Editing a minibinder for an AraC family transcriptional regulator

The starting design is an 87-residue minibinder that lays three strands, a helix and their loops against an AraC family transcriptional regulator from Fluviispira, possibly a single domain of that protein.

Target sequence: MNVIEMKTPKFLVGIETRTQNSLEIKGEGKIPALWNQFFNFFKIDKKISSDIYAIYSNYESDENGQYDYFIGYEIANPDKYLNGDSYVVKQIEVGTYSVISPINKISENVAYSTWQKIWRMNAKQLGGERLFHTDFEVYTNDKKNGQQSLVNIYLSLKK

Starting binder sequence: GEPLMKIVIVAFSPEGGPFPYIVDIKTVEELKDVINEIEKLAKKHPEDRINVVVFFNDDDDDDDDKDKEEKKEMKKIIKKFLKKLKK

The two are predicted to dock like this:
């Protein structure tokens, strides 16, 4: 687990929904449909990379309340997308982040294990107190293995 | 080669948050391996809801009759699995 300083903001374009974990676990959730919409219908030009960003923001409280969930790509020029009805422009702000880089396979449930570990961690273990402002996951294609994307989890921290 | 199929597995637990896994699949053997891994996950965490989103690259891959047969078999396998997985 590493603490980093993000010194320049990131701008992203994608699609977004508002949900909460209790809906998602009951099968009334919106996140699976958003992934379907993303892969079937979302296309843009001039993305910085093919990395996929999943962003949690506008928390009502903590991970137990409502939040916005966004899926998209990093872009250099957000102004091109400000007038689109189907697209959302997002910003990941400068600040301090705890970075967790889980490894491994589906059956090891690495992302699940990592999030459960995060929820049990205190500020000392995380490297700071959670801000609950903008948290995100970055999915990178692992070209060596070719099956499962690598994921890095970024948690915003108070200064 | 390019993958023939992409799967996004989104798992939710009573304790929180989505756990998406994004997997690129090139062969029937890889698909069967991924299905086995999903079944192991479901067994380890019976309290979790697991959603599986499937995407085929239908744009043009007319490259190879082998790939067409592979996709056909993949569609058969995944359709059967998704019926089994549900509720």
């Amino acid at each position: 687990m590493n603490v980093i300083e993000m010194k320049t903001p990131k701008f992203l374009v994608g699609i977004e929904t508002r949900t909460q974990n209790s809906l998602e676990i009951k099968g009334e959730g919106k996140i699976p449909a958003l992934w379907n919409q993303f892969f079937n219908f979302f296309k843009i030009d001039k993305k910085i990379s093919s990395d996929i960003y999943a962003i949690y923001s506008n928390y009502e409280s903590d991970e137990n309340g409502q939040y916005d969930y966004f899926i998209g790509y990093e872009i250099a020029n957000p102004d091109k997308y400000l007038n689109g009805d189907s697209y959302v422009v997002k910003q990941i702000e400068v600040g301090t982040y705890s970075v967790i880089s889980p490894i491994n396979k589906i059956s090891e449930n690495v992302a699940y294990s990592t999030w459960q570990k995060i929820w049990r961690m205190n500020a000392k273990q995380l490297g700071g107190e959670r801000l609950f402002h903008t948290d995100f996951e970055v999915y990178t294609n692992d070209k060596k293995n070719g099956q499962q994307s690598l994921v890095n989890i970024y948690l915003s921290l108070k200064k | 080669g390019e993958p023939l199929m992409k799967i996004v597995i989104v798992a939710f637990s009573p304790e929180g948050g989505p756990f998406p896994y994004i997997v690129d699949i090139k062969t029937v053997e890889e698909l069967k391996d991924v299905i086995n891994e999903i079944e192991k996950l479901a067994k380890k965490h019976p309290e979790d809801r697991i959603n599986v989103v499937v995407f085929f690259n239908d744009d043009d891959d007319d490259d190879d009759d082998k790939d067409k047969e592979e996709k056909k078999e993949m569609k058969k396998i995944i359709k059967k699995f998704l019926k089994k997985l549900k509720k």

The binder's first and third strands rest on target Pro32, Trp35 and Phe39. Its second strand reaches target Tyr112, Trp115 and Tyr139 and makes backbone hydrogen bonds with Gln147 and Ser149, while its helix lies against target Ser107. All structures and binding effects here come from computer prediction, not laboratory testing. Each candidate edits the binder and is compared with the baseline, the best design so far.

What happens with Phe12 to Tyr, Glu37 to Asp and Ile38 to Met?

Prediction: The combination is deleterious. In the baseline, Phe12 lies against target Glu24, Ile25, Ile31 and Pro32, helix residue Glu37 hydrogen-bonds to target Ser107, and Ile38 grazes target Ile106. The candidate has no reliable pose, and no single edit can be blamed.

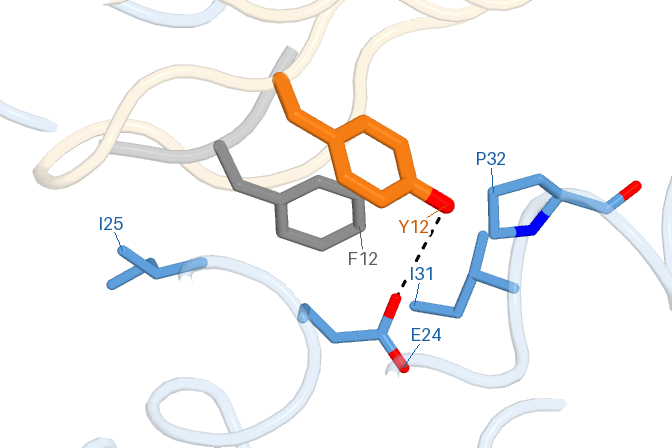
Phe12 to Tyr near target Glu24, Ile25, Ile31 and Pro32, with the old side chain gray, the new one orange and target residues blue. These views use one predicted model apiece and draw its polar contacts as dashes; the description keeps to bonds found in a majority of the models.

How does Asp48 to Tyr fare?

Prediction: This edit is neutral, so the baseline stays. The loop aspartate only brushes target Asn109 and Tyr112, whereas tyrosine contacts both and hydrogen-bonds to Asn109. However, binder His45 leaves target Tyr112 and binder Phe12 leaves target Pro32, possibly cancelling the gain.

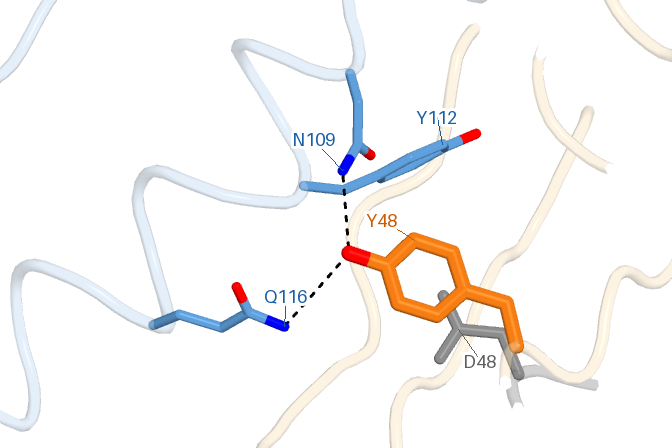
Asp48 to Tyr near target Asn109, Tyr112 and Gln116.

What does Val8 to Tyr do?

Prediction: The candidate binds more weakly. Val8, on the first strand, sits against target Trp35 and Phe39. With tyrosine the binder cannot be placed confidently, suggesting too little room for a large ring beside these aromatics.

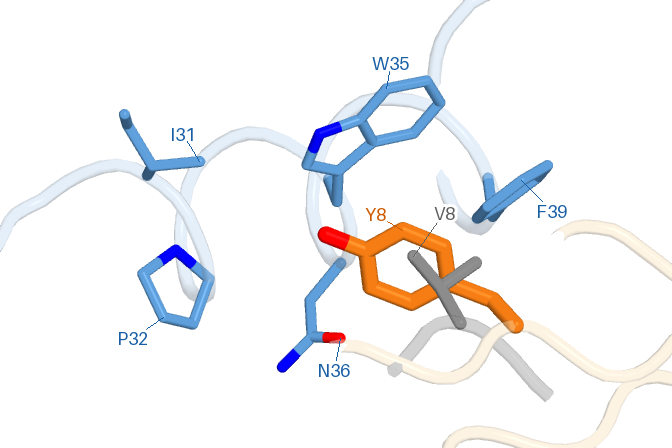
Val8 to Tyr near target Trp35, Asn36 and Phe39.

What follows from His45 to Tyr?

Prediction: The edit is beneficial and becomes the baseline. Both residues touch target Tyr112 from a binder loop, but tyrosine's larger ring may cover it better. The gain comes even though binder Glu37 loses its hydrogen bonds to target Ser107 and binder Phe12 loses target Pro32.

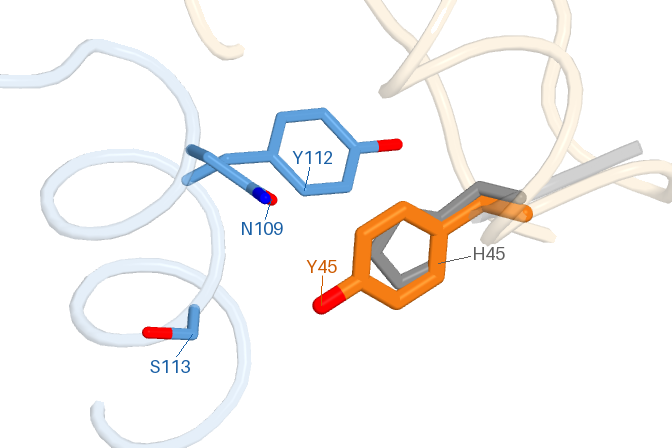
His45 to Tyr near target Asn109, Tyr112 and Ser113.

How do Pro20 to Tyr, Asp48 to Lys and Val54 to Asn fare together?

Prediction: They are strongly deleterious. Pro20, on the second strand, contacts target Trp35 and Tyr139, Asp48 now hydrogen-bonds to target Tyr112, and Val54 skims target Asn36. No dependable pose remains. Crowding at position 20 or a destabilized third strand could contribute, but the edits cannot be separated.

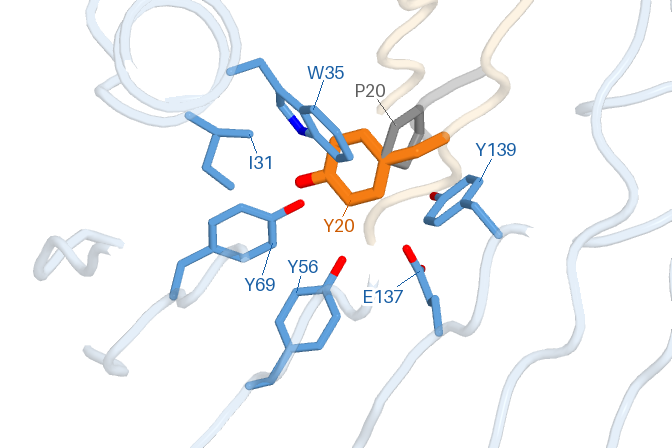
Pro20 to Tyr near target Trp35, Tyr56, Tyr69 and Tyr139.

What about Phe12 to Ile with Asp58 to Leu?

Prediction: This candidate binds more tightly and is carried forward. On the first strand, Ile12 keeps target Glu24 and Ile25 and trades Ile31 for Asn21, while binder Val10 takes up target Ile31. A smaller hydrophobic side chain may let the strand settle closer. Loop position 58 makes no lasting target contact either way, though its edit may still contribute.

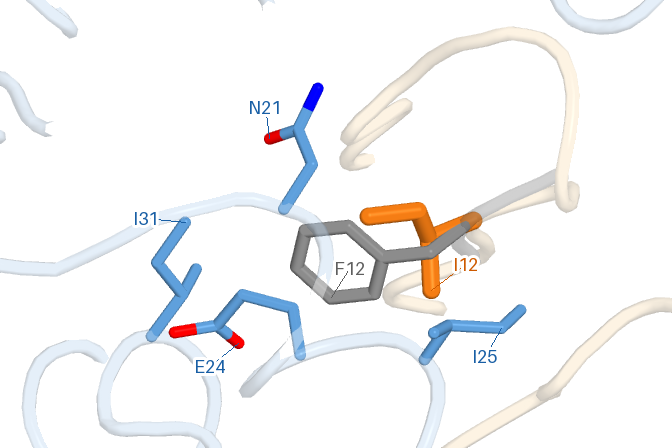
Phe12 to Ile near target Asn21, Glu24, Ile25 and Ile31.

What is the effect of Pro20 to Leu, Ile22 to Leu and Val23 to Phe?

Prediction: These second-strand edits are strongly beneficial, and all enter the baseline. Leu20 stays on target Trp35 but drops the backbone hydrogen bond to Tyr139. Leu22 keeps target Trp35 and Tyr139 and regains the starting design's backbone pairing with Ser149. Phe23 reaches target Gln147 and Gln148, where valine had no stable contact, and binder Asp24 gains a hydrogen bond to target Asn141. The strand seems better seated, with the credit belonging to the set.

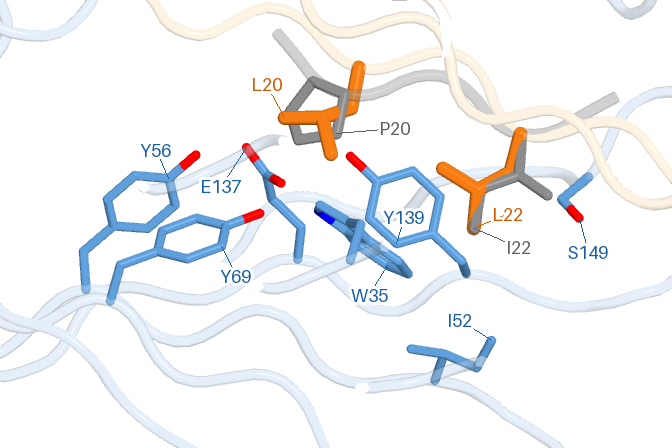
Ile22 to Leu and Pro20 to Leu near target Trp35, Tyr139 and Ser149.

How do Ala11 to Thr and Asn51 to Ile turn out?

Prediction: Binding is much weaker, with no trustworthy pose. Ala11, on the first strand, has no consistent target contact, while Asn51, on the third, rests on target Pro32. Both replacements branch close to the backbone and could crowd their surroundings.

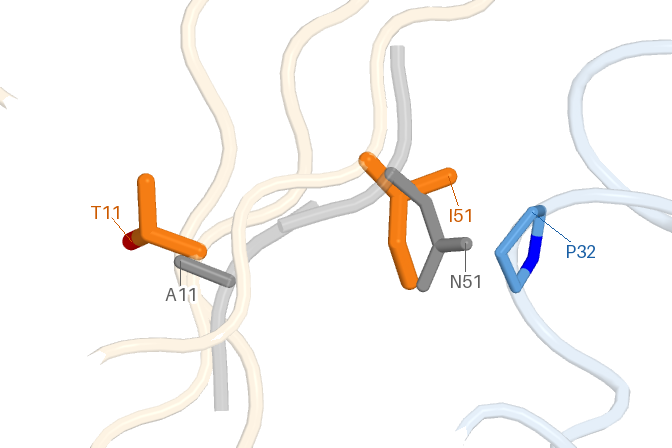
Asn51 to Ile and Ala11 to Thr, with target Pro32.

And if Asn51 to Ile is paired with Asp59 to Asn?

Prediction: This pair is also strongly deleterious, and the pose is again uncertain. Asp59 is a loop residue without a regular target partner. The shared edit makes Ile51 the suspect: although hydrophobic, it may have the wrong shape for the space beside target Pro32.

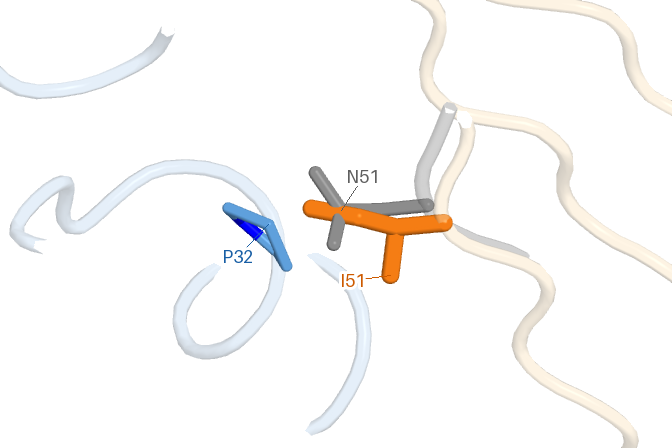
Asn51 to Ile near target Pro32.

What comes of Val10 to Asp, Leu20 to Asn and Tyr21 to Trp?

Prediction: The candidate binds far more weakly. Asp10 keeps target Pro32 but loses Ile31 and brings a negative charge near Glu24. Asn20 stays on target Trp35 and adds hydrogen bonds with Tyr69 and Tyr139. Trp21 spreads over target Ala111, Tyr112 and Trp115 but loses tyrosine's hydrogen bond to the Tyr112 backbone. Charge repulsion and the cost of burying polar groups may outweigh the new contacts.

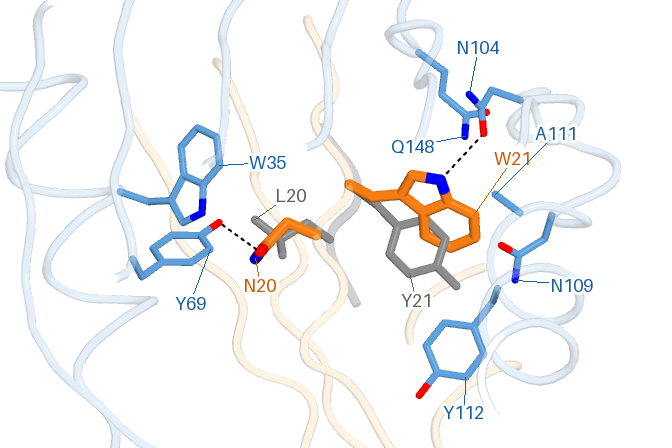
Tyr21 to Trp and Leu20 to Asn near target Trp35, Tyr69, Ala111 and Tyr112.

How does Tyr21 to Thr fare alongside Asp59 to Asn?

Prediction: Together they are deleterious. On the second strand, Thr21 gives up target Ala111 and the Tyr112 backbone, instead touching Gln148 and hydrogen-bonding to Asn109. Position 59 still has no steady partner. The short threonine may be a poor substitute for tyrosine's reach.

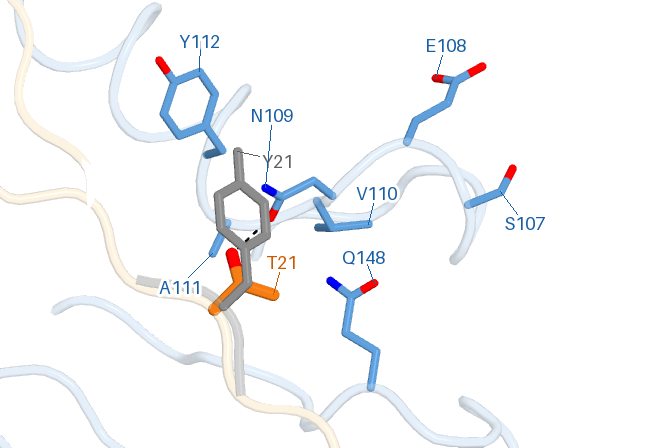
Tyr21 to Thr near target Asn109, Ala111, Tyr112 and Gln148.

What does Val10 to Phe bring?

Prediction: A strongly deleterious effect. Phenylalanine touches target Ile31 and Pro32 just as valine does, but binder Leu22 and Val53 lose target Trp35, and binder Gly17 loses its backbone hydrogen bond to target Asn21. The bulky ring plausibly displaces the neighbouring strands.

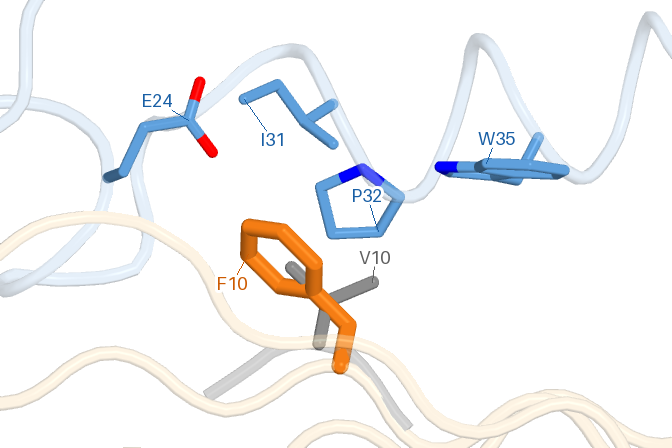
Val10 to Phe near target Ile31, Pro32 and Trp35.

What happens with Asp24 to Ala and Asp59 to Asn?

Prediction: Binding weakens greatly. Asp24 hydrogen-bonds to target Asn141 and pairs with the backbone of Gln147, whereas alanine only grazes Gln147. Position 59 gains no contact. Losing the polar side chain may loosen this end of the second strand, backbone pairing included.

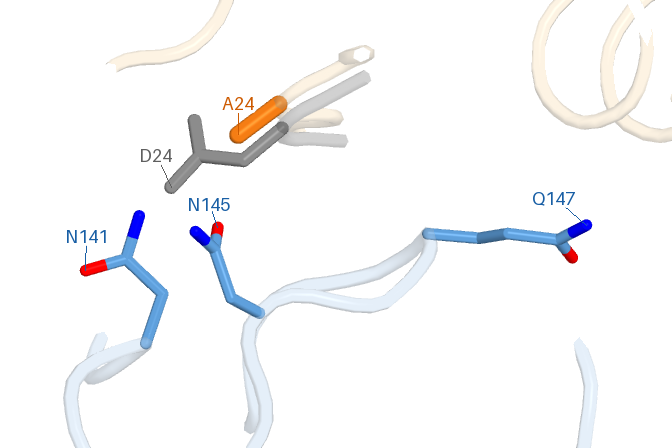
Asp24 to Ala near target Asn141, Asn145 and Gln147.

What does Asp59 to Asn do alone?

Prediction: It is neutral and is not kept. Neither residue holds a contact with the target. This points to Ile51, Thr21 and Ala24 as the likely causes of the predicted losses when each was paired with it.

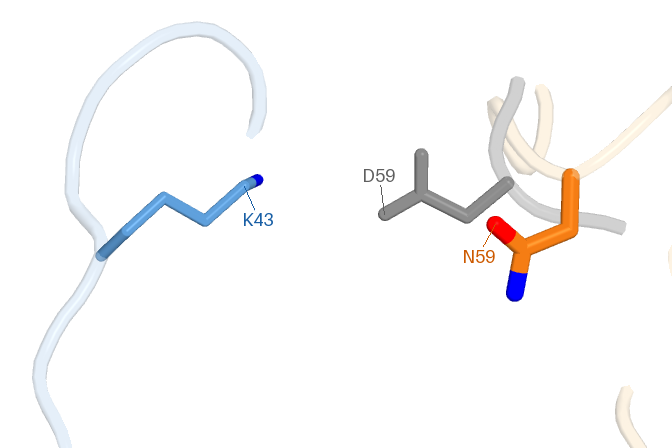
Asp59 to Asn near target Lys43.

How do Asp24 to Ala, Arg49 to Lys and Asp59 to Asn behave together?

Prediction: They are strongly deleterious, leaving no convincing pose. Arg49, on the third strand, hydrogen-bonds to the backbone of target Ile25 and contacts Ile25 and Gly27. Lysine keeps the charge with less reach, but removing Asp24 could already explain the loss.

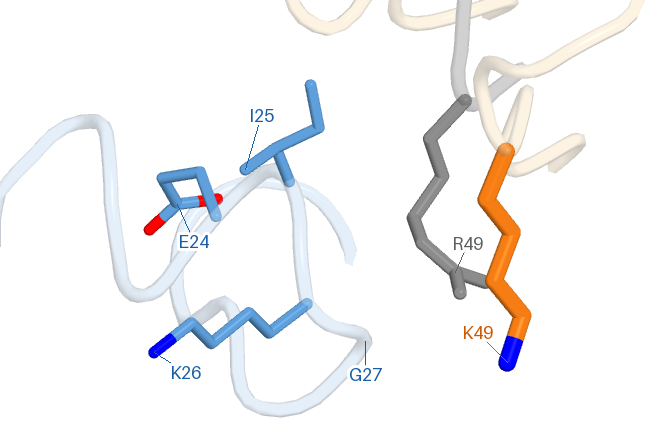
Arg49 to Lys near target Ile25, Lys26 and Gly27, with the candidate laid onto the baseline's pose.

What is the result of Glu37 to Ser?

Prediction: Binding is about the same, and the baseline stands. This helix glutamate now only skims target Ser107, and serine touches Ile106 instead. Binder Leu41 gains target Tyr112 while binder Tyr21 loses target Ala111, an apparently even exchange.

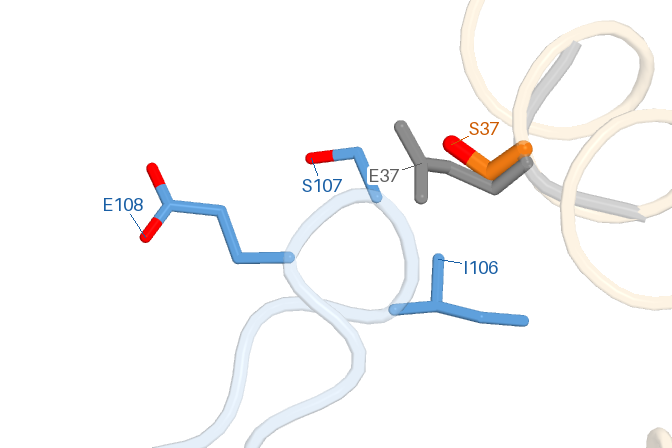
Glu37 to Ser near target Ile106, Ser107 and Glu108.

What about Phe19 to Ser with Phe56 to Pro?

Prediction: The pair binds more weakly. Phe19, on the second strand, nestles among target Tyr112, Trp115 and Trp119, while serine only brushes Trp115. The hydrogen bond from binder Asp24 to target Asn141 also disappears. Lost aromatic packing is a plausible cause, though Pro56, despite having no steady target contact, could distort the third strand.

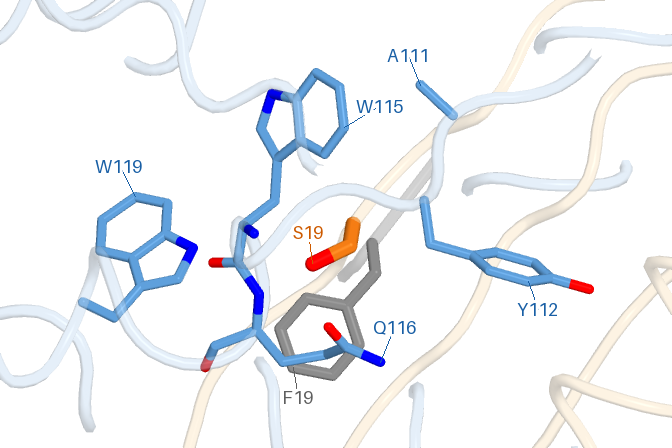
Phe19 to Ser near target Tyr112, Trp115 and Trp119.

How do Lys6 to Tyr and Pro18 to Arg fare?

Prediction: The effect is strongly deleterious, and the binder's position becomes uncertain. Lys6, on the first strand, lies against target Phe39, and loop residue Pro18 against target Ile31 and Tyr56. A long, charged arginine may suit proline's largely hydrophobic niche poorly, but either edit could be responsible.

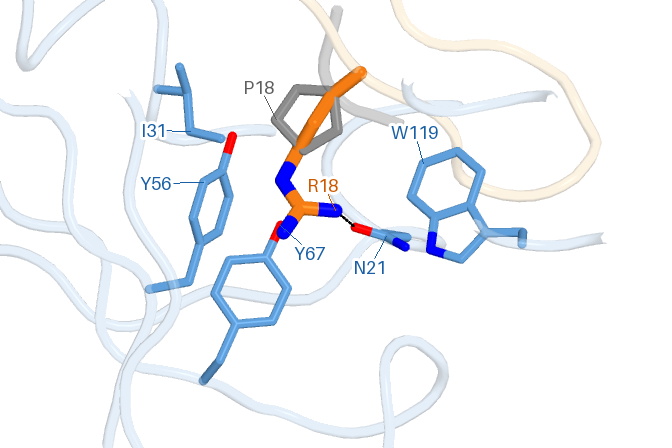
Pro18 to Arg near target Ile31, Tyr56 and Tyr67.

The best design carries His45 to Tyr, Phe12 to Ile, Asp58 to Leu, Pro20 to Leu, Ile22 to Leu and Val23 to Phe. It is predicted to bind far more tightly than the start, with a confidently modelled interface.

Final binder sequence: GEPLMKIVIVAISPEGGPFLYLFDIKTVEELKDVINEIEKLAKKYPEDRINVVVFFNLDDDDDDDKDKEEKKEMKKIIKKFLKKLKK

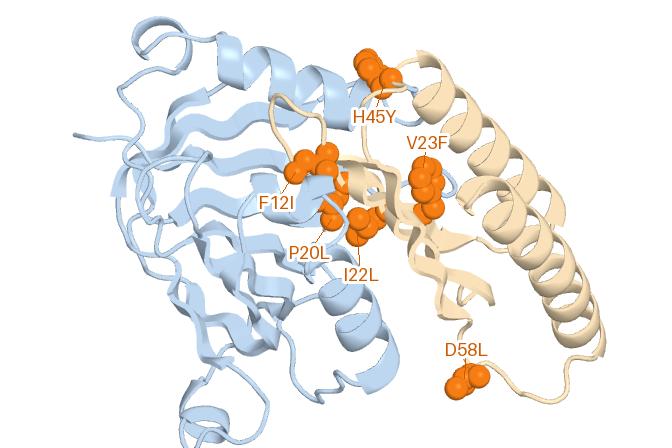
The whole final complex, with the target pale blue, the binder pale orange and side chains that differ from the start as orange spheres.

For this target, the predictions favor compact hydrophobic residues on the binder's first strand: Val8 against target Trp35 and Phe39, Val10 against target Ile31 and Pro32, and Ile12 beside target Ile25. They favor a second strand with Leu20 and Leu22 on target Trp35, Phe23 along target Gln147 and Gln148, and Asp24 hydrogen-bonding to target Asn141, with backbone pairing to target Gln147 and Ser149. Around target Tyr112 they favor the binder aromatics Phe19, Tyr21 and Tyr45. Support for positions 12, 19, 20, 22 and 23 comes only from combined edits.

The substitutions tested singly at binder positions 37, 48 and 59 are predicted to matter little. The predictions argue against large rings at 8 or 10, isoleucine in place of Asn51, shrinking Tyr21 or Asp24 and, less certainly, a negative charge near target Glu24. They favor side chains that fit the available space while keeping the second strand paired with the target.